# Redesigning an antibody Fv against a WYL domain-containing protein

Target, a WYL domain-containing protein from an unclassified Nitrosospira: MFETIKQKNRTGPVPRRTDLETTLCEAIRSKTRIRLHYKNEGHFRTFEPYIIYESAGRILVAGVQIKDDSRTLSTSGWREFEVDWVNTILRIRETFRPDPEFSPFKAKFGTNVICVVDRI

Starting Fv, with each chain numbered sequentially: VH: QVQLVQSGPEVKKPGTSMKISCKASGFTFADYDMQWVRQARGQRLEWIGWISRYGDETNYAQKFQERVTITRDMSTSTAYMELSSLRSEDTAVYYCAAENYLYNSSEYWGQGTLVTVSS VL: DIQMTQSPSSLSASVGDRVTITCRASQSIIVNLNWYQQKPGRAPKLLIYAANRLQSGVPSRFSGSGSGTDFTLTISSLQPEDFATYYCQQAYSFSLTFGQGTKLEIK

Predicted complex (target, then binder):
């Protein structure tokens, strides 16, 4: 169910990007769609952020991708991004209703959840 | 050819209402949010409000909240803005704009409608 | 509301000059910042969206930069047709706001 989109060339410790975490948390809490530019790409993705969590020294944001501007075919589905590889974020007016099957209690999220969408 | 064509100029007395139309052509109307912006002579652009591309949600600047109604008619590809309880301070050029919802950017603009409010 | 402050309010420059206009937001708007050009008697025209992305059909001498609270519009080599008023607009909140405008006059 989960596909992690990671930058393959990163080999060292990753600095924590608290400015981006704050922006992502605001979008998570307001259930707001964002536009996300991932560092080595030349395009935006439309993304519904659900959860920020720490895993193995990395900060990840996970949620539902709605659109990948570089592709014409279906690209929707669950995605994860390393926050410190996010180049920029842009808010848009559209909101989302969280997937009722989402569970923040899955083992991969562990006990290091930084921010999670309210299901109600 | 993309166009937003607004209704013609109006002269109104204080206390009355005005309603401006904005007819879209040359693009898929249902794919754009619609914005309304005004500009008094020599003044900055002032945002009035917005209606979603689905027509199911509106948002208004607080200053206009009690006096403005924005609607859209999907069958005629036309957006409308009505401002009630007009005052002389409402004298301005009123613009509609089609907003790209992926960036919240106003890509297409109407030609503007001058509304003059005087006794 | 998020206040947008432009600087300068007006400036004069010669054809060929590099022109820089700044815009400051009262709180972070990340990259939700648009730039518009408006000539007298005409509707605004979108130049730059998402702080630094050039709208289709806009000459490449226009560029934008910045994120957070501080943004810049640059015209790399001013042309006679660039005489206009320039507005920044935050598009971060549902209640949009414009800067007060920068009037660019050609010497």
């Amino acid at each position: 169910m989960f596909e992690t989109i990671k930058q393959k060339n990163r080999t060292g410790p990753v600095p924590r990007r608290t400015d981006l975490e704050t922006t992502l948390c605001e979008a998570i809490r307001s259930k707001t769609r964002i536009r996300l530019h991932y560092k080595n790409e030349g395009h935006f993705r439309t993304f519904e952020p659900y959860i920020i969590y720490e895993s193995a020294g990395r900060i990840l944001v996970a949620g539902v991708q709605i659109k990948d501007d570089s592709r014409t075919l279906s690209t929707s589905g669950w995605r994860e991004f390393e926050v410190d590889w996010v180049n920029t974020i842009l808010r848009i007016r559209e909101t989302f209703r969280p997937d009722p099957e989402f569970s923040p209690f899955k083992a991969k999220f562990g006990t290091n959840v930084i921010c999670v969408v309210d299901r109600i | 050819q993309v166009q937003l064509v607004q209704s013609g100029p109006e002269v109104k007395k204080p206390g009355t209402s005005m309603k401006i139309s904005c007819k879209a052509s040359g693009f898929t109307f249902a794919d754009y949010d619609m914005q309304w912006v005004r500009q008094a002579r020599g003044q900055r652009l002032e945002w009035i409000g917005w209606i979603s591309r689905y027509g199911d949600e509106t948002n208004y600047a607080q200053k206009f909240q009690e006096r403005v109604t924005i609607t859209r008619d999907m069958s005629t590809s036309t957006a409308y803005m009505e401002l009630s309880s007009l005052r002389s301070e409402d004298t301005a050029v009123y613009y509609c704009a089609a907003e790209n919802y992926l960036y919240n950017s106003s890509e297409y603009w109407g030609q503007g409608t001058l509304v003059t409010v005087s006794s | 509301d998020i206040q947008m402050t432009q600087s300068p309010s007006s400036l004069s420059a010669s054809v060929g000059d590099r022109v820089t206009i700044t815009c400051r937001a009262s709180q972070s708007i990340i990259v939700n910042l648009n730039w518009y050009q408006q000539k007298p008697g005409r509707a605004p025209k979108l130049l730059i969206y998402a702080a630094n992305r050039l709208q289709s059909g806009v000459p490449s001498r226009f560029s934008g930069s910045g994120s957070g609270t501080d943004f810049t519009l640059t015209i790399s080599s001013l042309q006679p047709e660039d005489f206009a008023t320039y507005y920044c607009q935050q598009a971060y909140s549902f209640s949009l706001t414009f800067g007060q405008g920068t009037k660019l006059e050609i010497k």

All structures and binding outcomes here were computed, and none was checked by experiment.

## The heavy and light loops

The first variant changed heavy glutamate 57 to arginine and light isoleucine 30 to threonine. Glu57 had made no stable contact, while Ile30 lay against target Thr23, Ile89 and Leu90. Predicted affinity was higher, and this variant became the template, the design on which further changes were made. Heavy Arg57 hydrogen-bonded to the target backbone at Arg93, and light Thr30 did so at Ile89. Either bond may have helped.

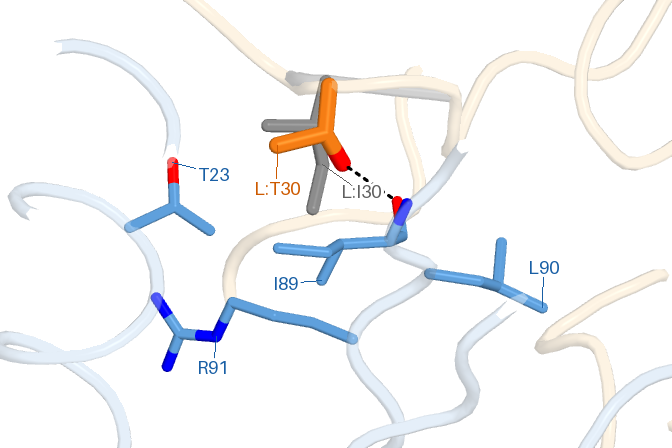
Light isoleucine 30 to threonine near target Thr23, Ile89, Leu90 and Arg91, with the old side chain gray, the new one orange and the target blue. Each close-up shows one of several predicted models, with close polar atoms joined by dashes; some don't hold up in repeat predictions, and the text doesn't count them.

Next came heavy leucine 102 to phenylalanine and light threonine 30 to proline. Leu102 had rested on target Arg35 and bonded to it through the backbone; Thr30 had touched target Thr23 and bonded to Ile89. The pair was predicted to impair binding severely. No reliable complex emerged, so the cause was uncertain, though a bulky ring or a stiffened loop could have spoiled the fit.

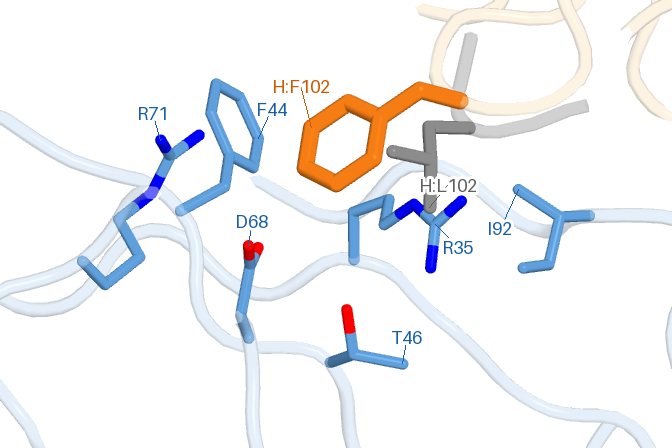
Heavy leucine 102 to phenylalanine, with target Arg35, Phe44 and Ile92 among the residues drawn.

Another variant combined heavy aspartate 33 to glutamate with light asparagine 32 to tryptophan. Asp33 had sat near the like charge of target Glu94, while Asn32 lay on target Leu90 and Arg91, bonding to the latter's backbone. By the model, it was far less likely to bind. Its placement was unresolved, but tryptophan may have been too large for the asparagine's site.

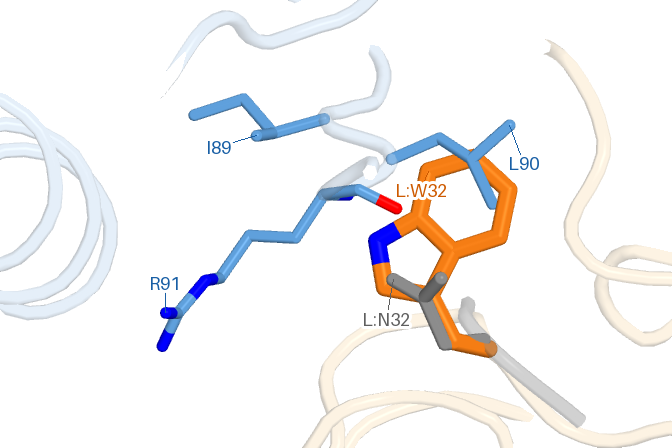
Light asparagine 32 to tryptophan beside target Ile89, Leu90 and Arg91, with the variant overlaid on the template's pose.

## Around target Leu90 and Arg93

Heavy tyrosine 103 to arginine was paired with light phenylalanine 94 to leucine. Tyr103 had hydrogen-bonded to target Arg35 and covered Phe44 and Leu90; Phe94 had lain against target Arg93 and bonded to it through the backbone. Predicted affinity was lower. Heavy Arg103 only grazed target Leu90, and light Leu94 stayed against Arg93 without the bond. A positive side chain was probably a poor substitute for tyrosine near target Arg35.

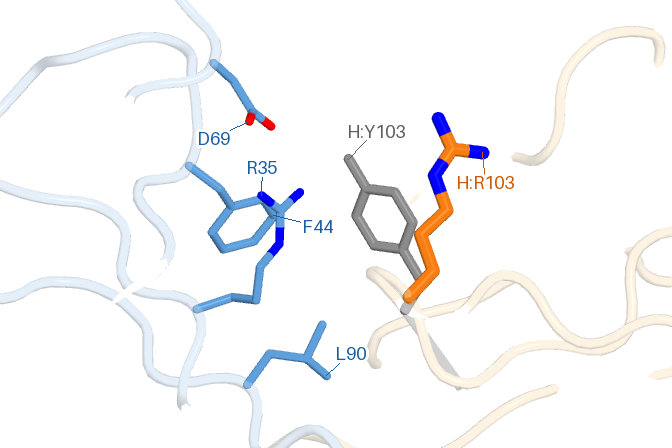
Heavy tyrosine 103 to arginine among target Arg35, Phe44, Asp69 and Leu90.

Light valine 31 to leucine was tried with light leucine 96 to arginine. Val31 had contacted target Thr88 and Leu90, and Leu96 had contacted target Arg93. These changes were predicted to impair binding. Leu31 merely brushed the target strand, and Arg96 put a positive charge beside target Arg93. Looser packing and repulsion plausibly outweighed a new salt bridge from heavy Asp33 to that same arginine.

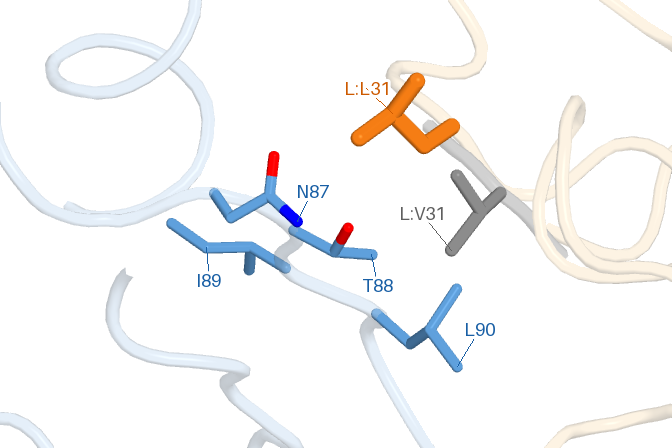
Light valine 31 to leucine alongside target Asn87, Thr88, Ile89 and Leu90.

The following variant changed heavy asparagine 104 to glutamine and light valine 31 to isoleucine. Asn104 had bonded to the target backbone at Arg91, and Val31 had rested on target Thr88 and Leu90. It was more likely to bind, by the model, and became the template. Heavy Gln104 reached target Ile92 and Arg93, hydrogen-bonding to the latter, while light Ile31 added target Phe44 to valine's contacts. Heavy Asp33 also paired with target Arg93. The extra reach of these similar side chains apparently outweighed some lost light-chain contacts with target Arg91 and Arg93.

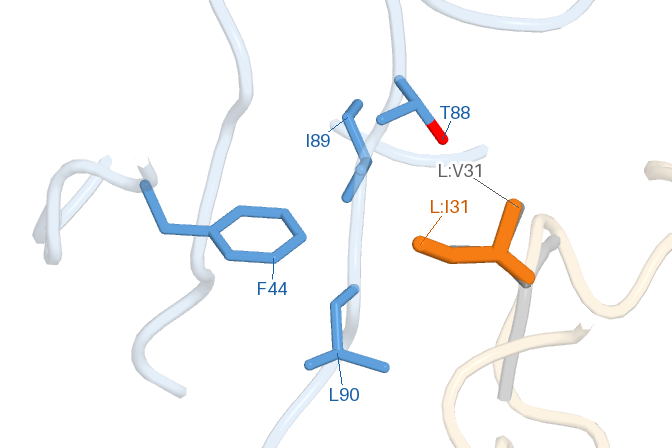
Light valine 31 to isoleucine among target Phe44, Thr88, Ile89 and Leu90.

Heavy aspartate 33 to threonine then accompanied light alanine 91 to threonine. Asp33 had formed a salt bridge with target Arg93 but lay near Glu94; Ala91 had scarcely reached target Arg91. Predicted affinity rose, and both changes entered the template. Neither threonine made more than glancing contact, but heavy Gln104 gained a bond to the target backbone at Arg91, and light Tyr92 one to target Thr23. These bonds, or relief of repulsion from Glu94, may have repaid the lost salt bridge.

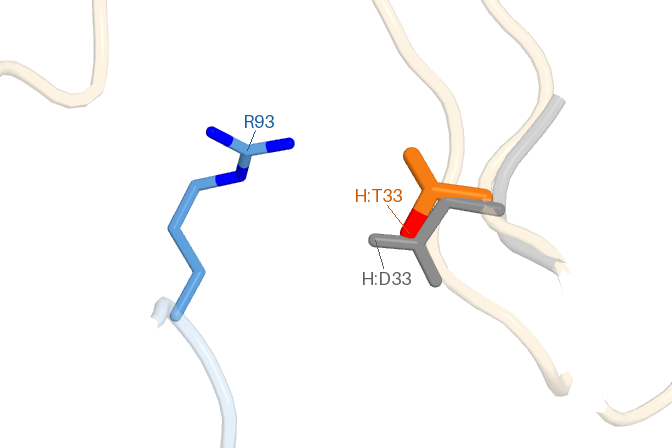
Heavy aspartate 33 to threonine beside target Arg93.

## Along the target strand and its adjoining loop

Heavy glutamine 104 to lysine was combined with light asparagine 32 to aspartate. Both amides had bonded to the target backbone at Arg91, with Gln104 also bonding at Arg93 and Asn32 lying on Leu90 and Arg91. The model rated binding far less likely. Heavy Lys104 kept the Arg91 bond but not the Arg93 bond, and light Asp32 lost stable contact altogether. Aspartate cannot donate a hydrogen bond as asparagine does, and lysine brought positive charge near target arginines, so both may have contributed.

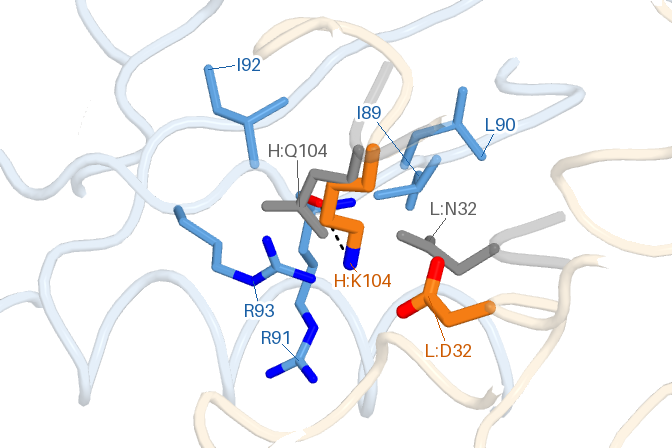
Heavy glutamine 104 to lysine and light asparagine 32 to aspartate along target Ile89 through Arg93.

Another variant changed heavy threonine 33 to isoleucine and light threonine 30 to methionine. Thr33 had grazed target Arg93, while Thr30 touched target Thr23 and bonded to the Ile89 backbone. Predicted affinity was about the same, and the template was kept. Heavy Ile33 remained peripheral, and light Met30 traded the bond for packing against target Leu20, Thr23 and Ile89, which seemed a roughly even exchange.

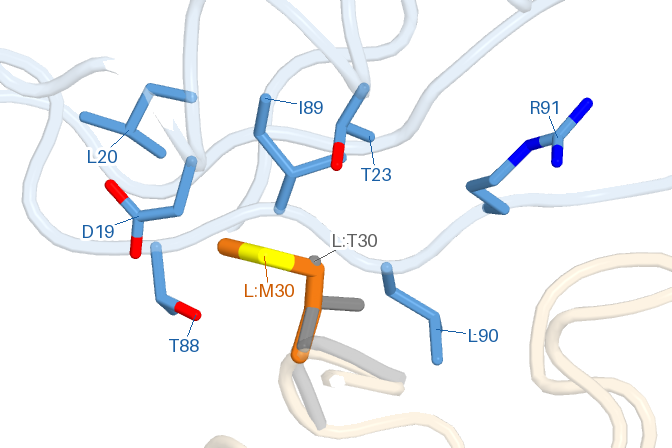
Light threonine 30 to methionine, with target Leu20, Thr23 and Ile89 among the residues drawn.

Heavy tyrosine 101 to phenylalanine came with light asparagine 32 to tyrosine. Tyr101 had leaned on target Glu94, and Asn32 had held target Leu90 and Arg91. Predicted affinity fell sharply. The model found no dependable arrangement, so contacts could not explain the result, though a ring at light position 32 may again have been too bulky.

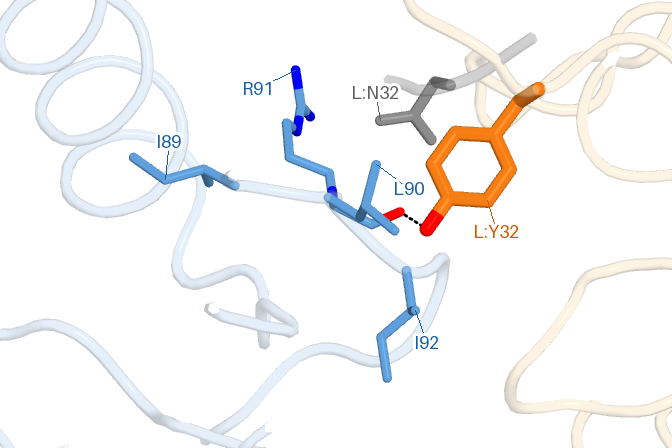
Light asparagine 32 to tyrosine near target Ile89, Leu90, Arg91 and Ile92.

Light isoleucine 31 to phenylalanine was joined by light threonine 91 to tryptophan. Ile31 had spanned target Phe44, Thr88, Ile89 and Leu90, whereas Thr91 had skimmed target Arg91 and Arg93. The variant was less likely to bind, by the model. Phe31 retained only target Thr88, and Trp91 settled on target Leu90. Heavy Arg57, heavy Gln104 and light Tyr92 each lost a hydrogen bond, suggesting that the rings had shifted the interface.

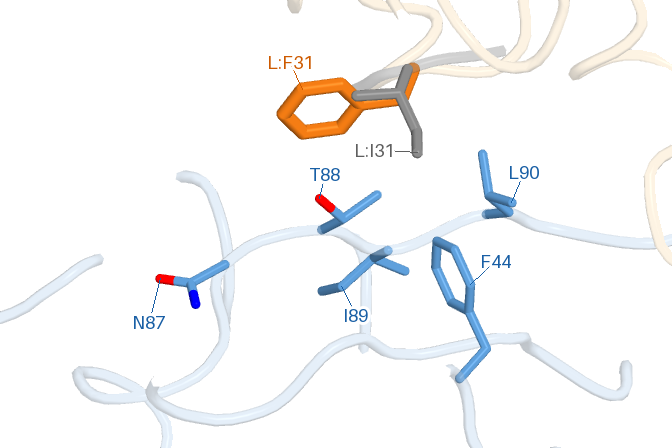
Light isoleucine 31 to phenylalanine near target Phe44 and Asn87 through Leu90.

## The aromatic contacts and their neighbors

Heavy tyrosine 101 to threonine was tested with heavy glutamine 104 to lysine. Tyr101 had rested on target Glu94, and Gln104 had lain along target Ile92 and Arg93 while bonding to the target backbone. Together they were predicted to impair binding greatly. No trustworthy complex was obtained; losing the ring or adding a charge could have been responsible.

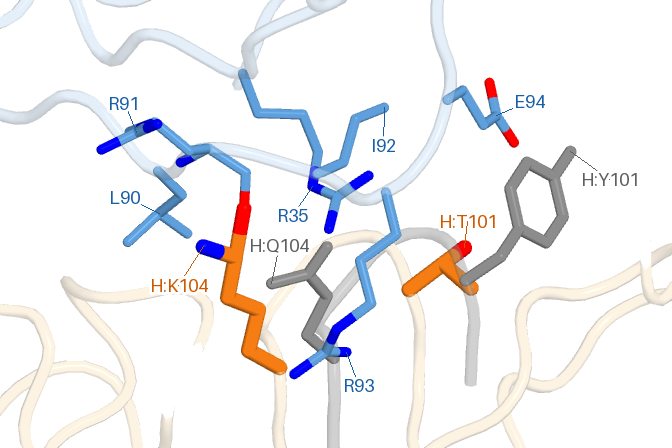
Heavy glutamine 104 to lysine and heavy tyrosine 101 to threonine near target Arg35 and Leu90 through Glu94.

The next pairing was heavy tyrosine 103 to threonine and light isoleucine 31 to methionine. Both original residues had contacted target Phe44; Tyr103 also bonded to target Arg35, and Ile31 covered Thr88 through Leu90. Predicted affinity was much lower. Heavy Thr103 only brushed target Leu90, while light Met31 touched target Thr88 and formed a backbone bond with Ile89. Neither reached Phe44, and losing that packing along with the tyrosine's bond was the likely cost.

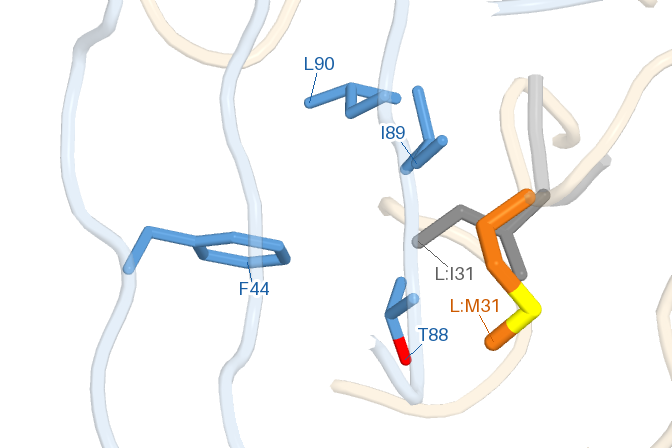
Light isoleucine 31 to methionine among target Phe44, Thr88, Ile89 and Leu90.

Light asparagine 32 to tyrosine was also combined with light tyrosine 92 to phenylalanine. Asn32 had gripped target Leu90 and Arg91; Tyr92 had lain against target Thr23 and Arg91 and hydrogen-bonded to Thr23 and Glu26. By the model, binding was far less likely. The complex could not be placed with confidence, but the changes removed an amide and a hydroxyl that had probably helped anchor the light chain.

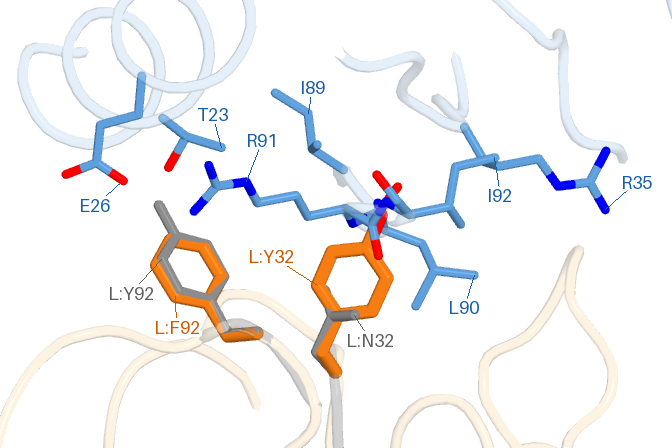
Light asparagine 32 to tyrosine and light tyrosine 92 to phenylalanine, overlaid on the template's pose near target Thr23, Glu26, Leu90 and Arg91.

## What the target wants from a binder

The best design carried heavy Thr33, Arg57 and Gln104 with light Thr30, Ile31 and Thr91. Its interface was modelled confidently, and its predicted affinity was far higher than the starting Fv's.

Its sequence: VH: QVQLVQSGPEVKKPGTSMKISCKASGFTFADYTMQWVRQARGQRLEWIGWISRYGDRTNYAQKFQERVTITRDMSTSTAYMELSSLRSEDTAVYYCAAENYLYQSSEYWGQGTLVTVSS VL: DIQMTQSPSSLSASVGDRVTITCRASQSITINLNWYQQKPGRAPKLLIYAANRLQSGVPSRFSGSGSGTDFTLTISSLQPEDFATYYCQQTYSFSLTFGQGTKLEIK

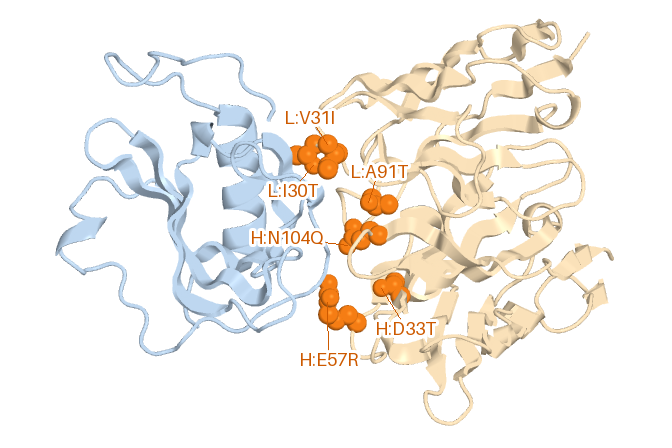
The final complex, with the target pale blue, the binder pale orange and the side chains changed from the start as orange spheres.

Because changes came in pairs, individual preferences remained inferences. The predictions favored neutral amides at light 32 and heavy 104 to bond to the target backbone around Arg91, assisted by heavy Arg57 at target Arg93. They favored a compact, β-branched side chain at light 31, especially isoleucine, over target Phe44 and Leu90. Tyrosines suited heavy 103 and light 92, where they both packed and hydrogen-bonded.

Target Arg93 and Glu94 met complementary charges in heavy Glu99 and Arg53, with heavy Trp50, heavy Tyr101 and light Phe94 supplying aromatic packing, while heavy Leu102 held target Arg35. Light 30 tolerated threonine or methionine, and heavy 33 threonine or isoleucine.

The predictions argued against replacing light Asn32, putting large rings at light 31 or 91 or heavy 102, introducing proline at light 30, and adding positive charge at heavy 103, heavy 104 or light 96, close to the target's arginines.